Reshaping a minibinder against a DUF434 domain-containing protein

The starting design is an 83-residue helical minibinder that lays its first two helices against a DUF434 domain-containing protein from unclassified Theionarchaea. All structures and binding effects here are computed, not measured.

Target sequence: MSLHEASKDLKHLLNRGYNKTSALTFVCNHYQLEQKDRHFLARAVFADELVSTISEKRLPIEEIQGKDVTVDGFNVLITVEAVLKNEAILCDDSVVRDTQGVFGKYKITETTEKALQEIFSLFKEYPPRTVTFYFDRQVSHSGDLCSTVRQHFPCETVNHVDLLLANLNKITATSDSILIQKLDYYVDIPFEILLSKNL

Starting design: DDDDDDAEEERRERRKLYNELLRLIAEFYLYVFTKADDLDDEELEAYQRFMKKAFQDIRKDLSVEELRKAVERFREEIRKFRR

The binder's first helix runs from the target's Glu62 and Glu63, past its Leu90 strand, to its Phe40 and His4. The second helix rests against the target's Leu195. Each mutant is built on, and compared with, the best design so far.

Does predicted binding go up, go down or stay flat with Ala26→Tyr and Thr34→Val? Down, sharply. Ala26 sits against the target's Leu90, Asp92 and Ser94, and the much larger tyrosine trades Ser94 for Cys91. Valine lacks threonine's hydroxyl, losing the hydrogen bond to the target's His4 along with contact with Phe40. Crowding or the missing bond could be responsible.

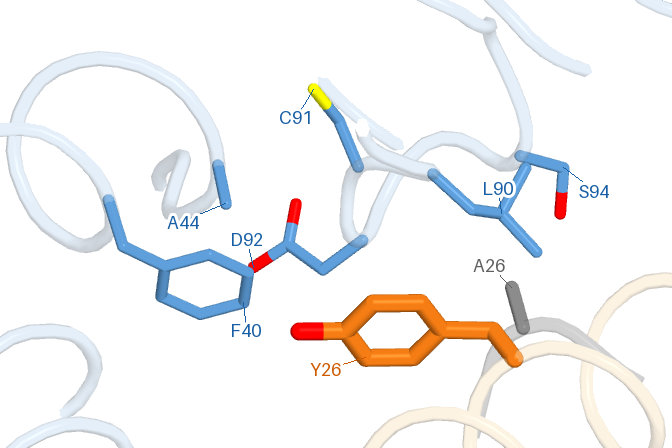
Ala26→Tyr beside the target's Leu90, Cys91 and Asp92, with the old side chain gray, the new one orange and target residues blue. The close-ups each come from a single predicted structure, whose polar contacts are dashed; a bond that most other predictions lack is treated as absent in the text.

Is the mutant with Val32→Ile and Phe55→His predicted to be a stronger binder, a weaker one or unchanged? Much weaker. Position 32 makes no lasting target contact either way. On the second helix, histidine keeps the target's Leu195 but loses Asn198. A smaller, more polar ring may suit this leucine-rich patch poorly.

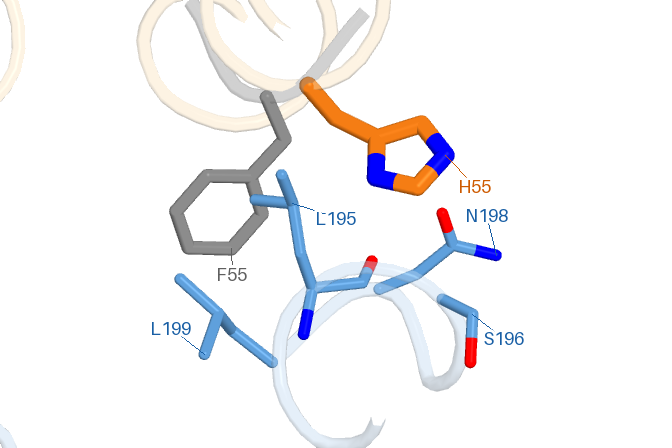
Phe55→His near the target's Leu195, Asn198 and Leu199.

What would you expect Leu30→Phe and Phe55→Thr to do to binding? Probably weaken it. Leu30 nestles against the target's Phe40, Cys91 and Asp92. Phenylalanine leaves Cys91 and reaches Ser7, Ala44 and Val45, while the binder's Leu22 loses its backbone hydrogen bond to the target's Ser94. Thr55 trades the target's Asn198 for Leu199. The ring at 30 may be too bulky, or threonine too small.

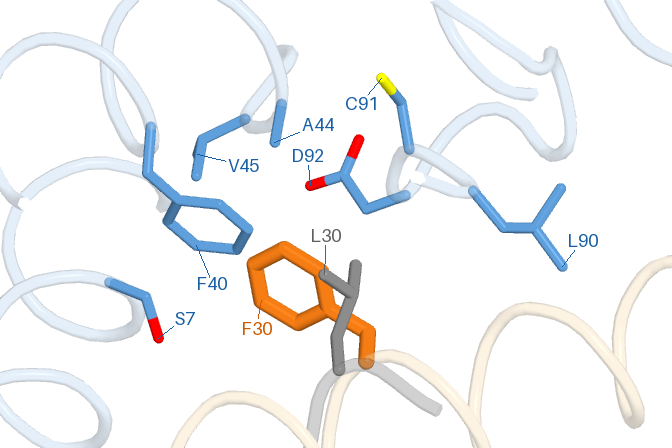
Leu30→Phe among the target's Phe40, Ala44, Val45 and Asp92.

Should I prioritize a mutant with Leu30→Lys and Glu77→Gln? No, predicted binding falls. Lysine forms a salt bridge with the target's Asp92, but gives up Phe40 and Cys91 and comes near the positively charged Lys11. Position 77, on the third helix, stays off the interface, so the likelier cause is the charge replacing a hydrophobic side chain at 30.

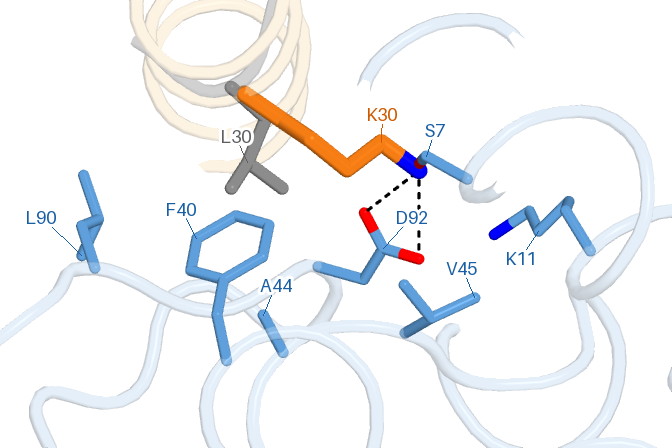
Leu30→Lys with the target's Lys11, Phe40 and Asp92.

Do Tyr18→Trp and Arg23→Asp make this a weaker binder? Yes, much weaker in the prediction. Tryptophan keeps the target's Pro60 and adds Arg58, but drops tyrosine's hydrogen bond to Glu192. Arg23 only grazes the target's Ser94, whereas aspartate hydrogen-bonds to it and to Ser55. The binder's Leu22 meanwhile loses its backbone bond to Ser94, so the new bonds may come at the cost of the helix's fit.

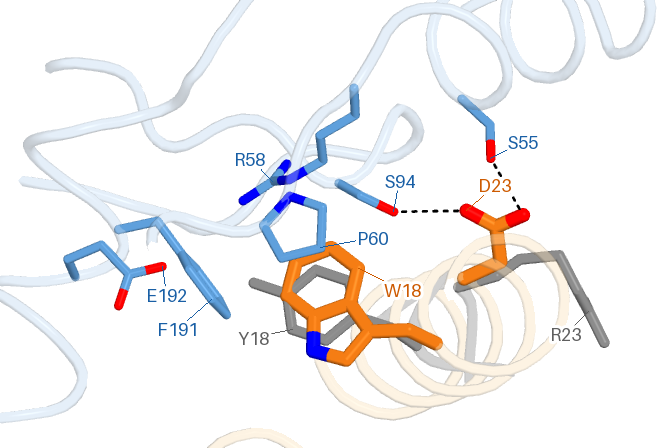
Tyr18→Trp and Arg23→Asp near the target's Ser55, Arg58, Pro60, Ser94 and Glu192.

With Tyr29→Arg and Leu30→Lys, is modelled binding up, down or flat? Down. Tyr29 lies across the target's Ile89 and Leu90, while arginine just brushes Ala88 and Leu90. Lys30 retains the target's Phe40 this time and again pairs with Asp92 near Lys11. Charged side chains seem a poor exchange for hydrophobic packing along this strand.

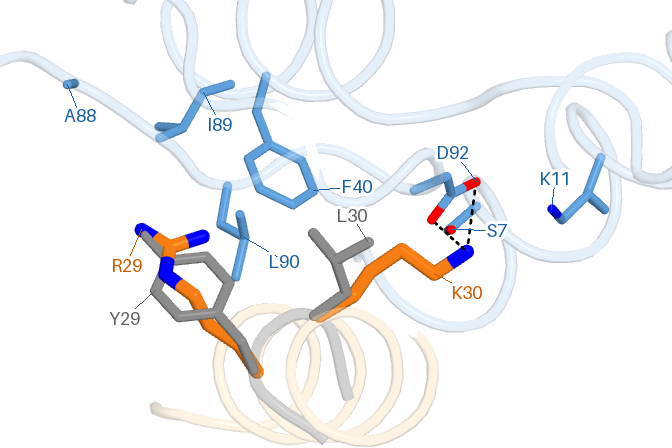
Tyr29→Arg and Leu30→Lys with the target's Lys11, Ile89, Leu90 and Asp92.

Where does the prediction place Leu30→Ile with Arg59→Lys: stronger, weaker or no change? Stronger. Isoleucine meets the same target residues as leucine: Phe40, Cys91 and Asp92. Lys59, on the second helix, keeps the target's Leu199 but loses Leu195 and the hydrogen bond to Ser196. The contacts do not explain the gain, though isoleucine's shape may fit better. Both swaps carry forward into the best design so far.

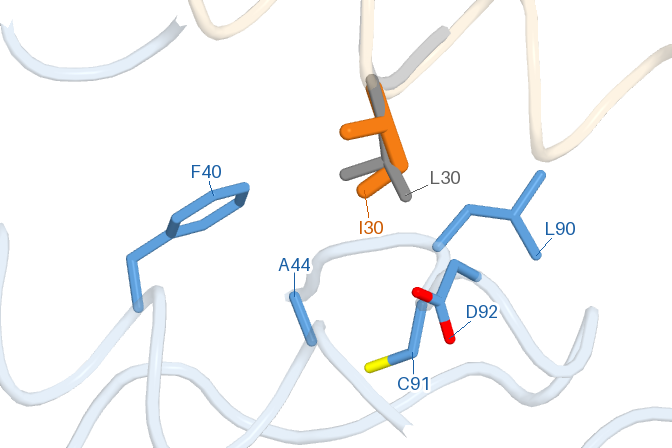
Leu30→Ile against the target's Phe40, Cys91 and Asp92.

What effect, if any, should I expect from Tyr31→Ser and Thr34→Glu? Probably much weaker binding. Serine nearly loses the target's His4, which the tyrosine ring rests against. Glutamate keeps threonine's partners and adds a hydrogen bond to the target's Ser7. That may not repay the lost ring or the cost of placing a charge beside the target's Leu3 and Phe40.

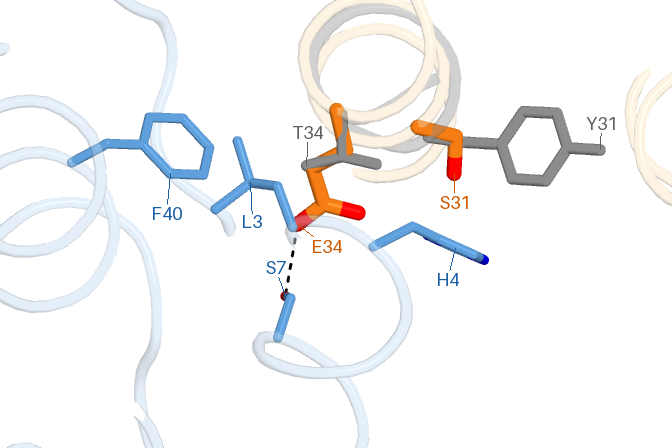
Tyr31→Ser and Thr34→Glu around the target's Leu3, His4, Ser7 and Phe40.

Does Arg11→Lys with Ala26→Gly deserve priority? No, binding is predicted to drop. The shorter lysine hardly reaches the target's Glu63, which arginine lies against. Glycine removes alanine's methyl group, leaving only faint contact with the target's Leu90, Cys91 and Ser94. It also tends to destabilize helices, so both looser packing and a less steady helix could contribute.

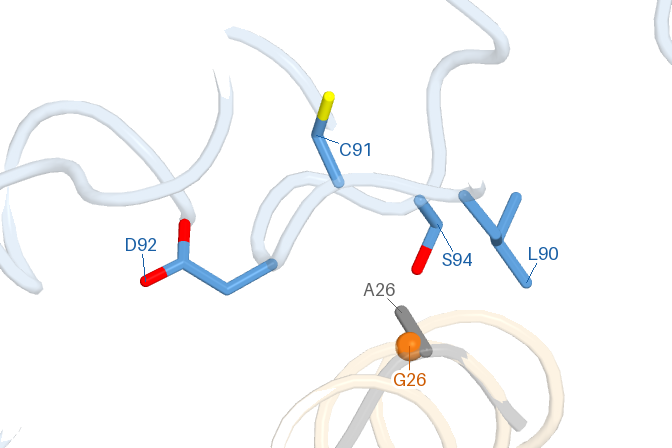
Ala26→Gly facing the target's Leu90, Cys91, Asp92 and Ser94.

Is binding weaker with Tyr18→Phe and Ile30→Phe? Yes, by a wide predicted margin. Phe18 stays on the target's Pro60, and Tyr18 already lacks its Glu192 bond in the best design so far. Phe30 again spreads toward the target's Ser7, Ala44 and Val45. The binder's Leu22 loses its backbone bond to Ser94 and its Ala26 leaves Asp92, suggesting that the ring nudges the helix aside.

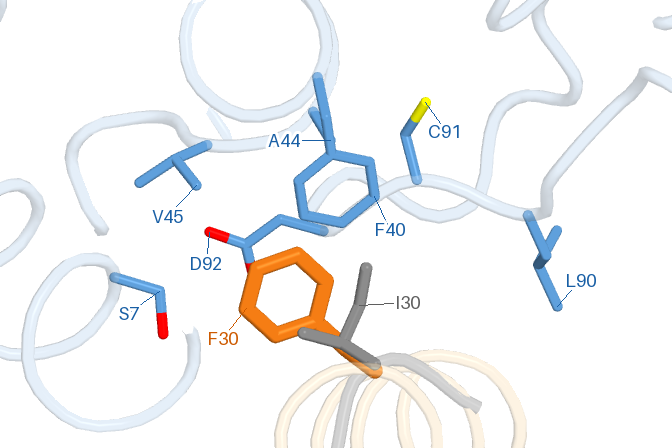
Ile30→Phe among the target's Ser7, Phe40, Ala44 and Val45.

Do Tyr18→Phe and Ile30→Leu send predicted binding up, send it down or leave it flat? Down. Phe18 still rests on the target's Pro60. Leucine keeps the target's Phe40 and Asp92 but misses Cys91. This mutant differs from the previous one only at 30 and loses less, so leucine appears to suit that site better than phenylalanine. The shared swap at 18 clouds any comparison with isoleucine.

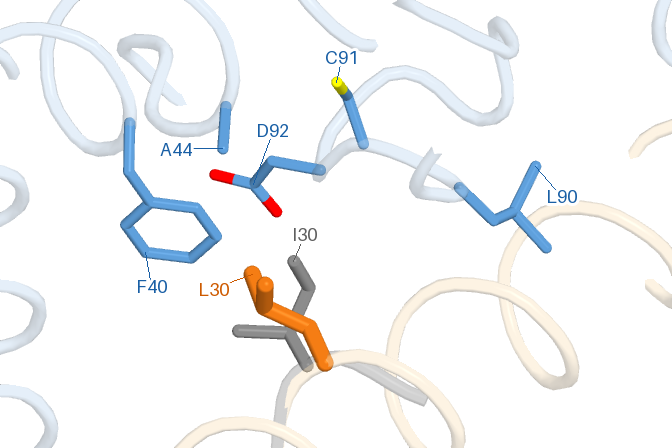
Ile30→Leu beside the target's Phe40, Cys91 and Asp92.

Should Arg11→Tyr with Asp38→Met be sorted as stronger, weaker or unchanged? Far weaker, by prediction. Tyrosine adds a hydrogen bond to the target's Glu63 but removes a positive charge beside it. Methionine still touches the target's Met1 but loses aspartate's hydrogen bond to its backbone. Either loss may matter, though the size of the drop is hard to read from these contacts.

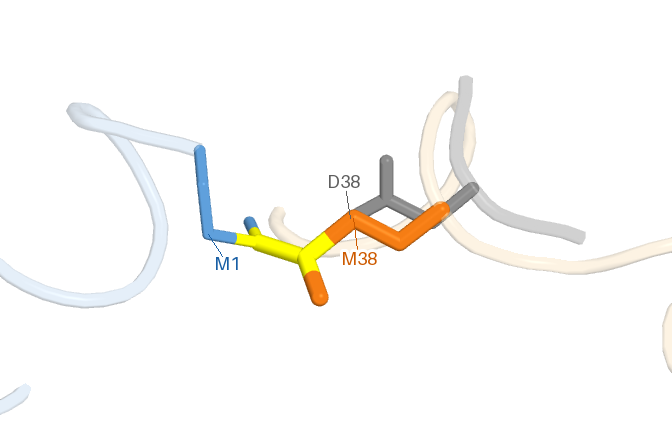
Asp38→Met next to the target's Met1.

How would you expect Asn19→Gln and Phe33→Lys to affect binding? They probably strengthen it. Asn19 hydrogen-bonds to the backbone of the target's Ser55. The longer glutamine keeps that bond, adds one to the Arg58 backbone and lies against Ser55 and Glu56. Lys33 retains the target's Phe40 but releases Ile89. Elsewhere, the binder's Arg14 forms a salt bridge with the target's Glu62, and its Thr34 gains a backbone bond to His4. Glutamine's reach is a plausible cause, though it is not tested alone. This mutant becomes the best design so far.

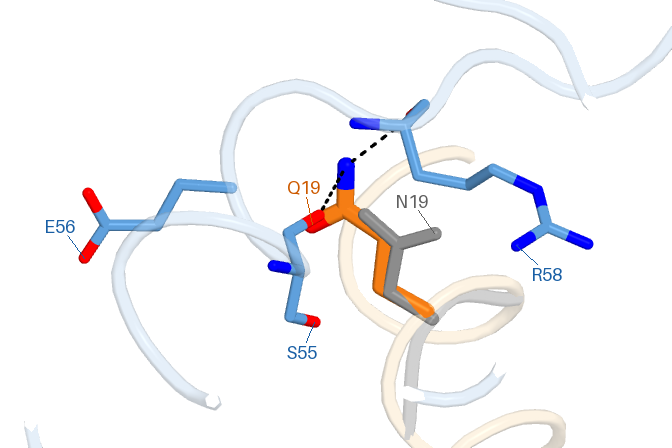
Asn19→Gln with the target's Ser55, Glu56 and Arg58.

Should Tyr31→Trp with Gln48→Phe be a priority to make? No, modelled binding declines. Tryptophan rests on the target's His4 as tyrosine does, finding no new partner, and position 48 on the second helix holds no contact before or after. The binder's Arg14 loses its salt bridge to the target's Glu62, but nothing local explains the result.

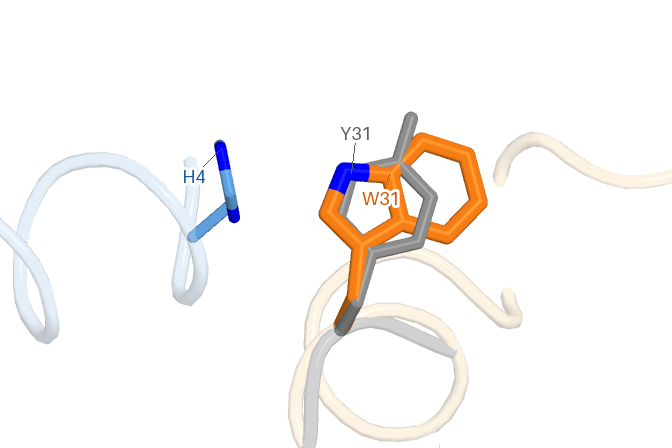
Tyr31→Trp beside the target's His4.

Do Tyr18→Phe and Ile25→Leu weaken the binder? Yes, according to the prediction. Phe18 keeps the target's Pro60, and Leu25 settles on Leu90, which isoleucine only skims. However, the binder's Thr34 leaves the target's Phe40, and its Ile58 and Lys59 leave Leu195. The local gain may come with a poorer seating of both helices.

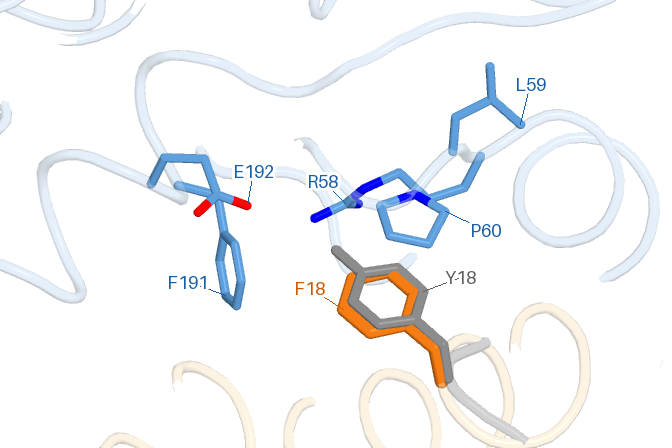
Tyr18→Phe near the target's Pro60, Phe191 and Glu192.

The best design overall carries Asn19→Gln, Leu30→Ile, Phe33→Lys and Arg59→Lys. It is predicted to bind better than the start, with a confidently modelled interface.

Final design: DDDDDDAEEERRERRKLYQELLRLIAEFYIYVKTKADDLDDEELEAYQRFMKKAFQDIKKDLSVEELRKAVERFREEIRKFRR

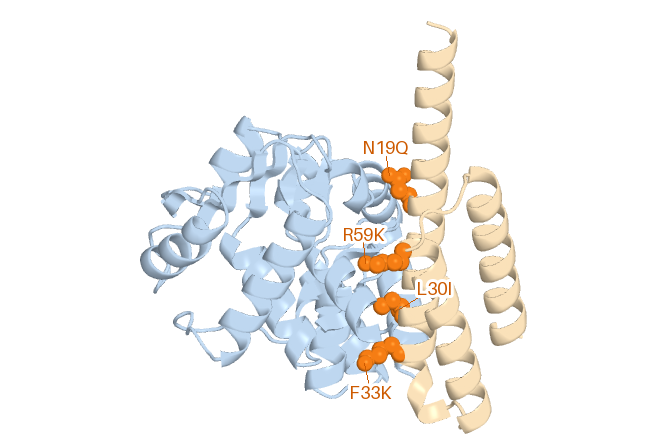
The final complex, with the target pale blue, the binder pale orange and side chains that differ from the start as orange spheres.

What does this target want from a binder? Since the swaps come in pairs, the lessons are inferences. At the center, the predictions favor a medium-sized hydrophobic residue at binder position 30, with isoleucine in the best design, facing the target's Phe40, Cys91 and Asp92. Alanine at 26 and tyrosine at 29 line the neighboring strand, while Leu22 holds a backbone bond to the target's Ser94.

Further out, they favor the binder's Tyr31 and Thr34 around the target's His4, Tyr18 on Pro60, and Gln19 reaching the Ser55 and Arg58 backbone. The binder's arginines at 11, 14 and 15 complement the target's acidic Glu62 and Glu63. On the second helix, Phe55 and Ile58 cover the target's Leu195 patch, and lysine is accommodated at both 33 and 59.

The predictions argue against phenylalanine or lysine at 30, tyrosine or glycine at 26, smaller polar residues at 55, and the replacements tried at 18, 31 and 34. An added hydrogen bond or salt bridge is no guarantee of better predicted binding, especially when existing packing is lost.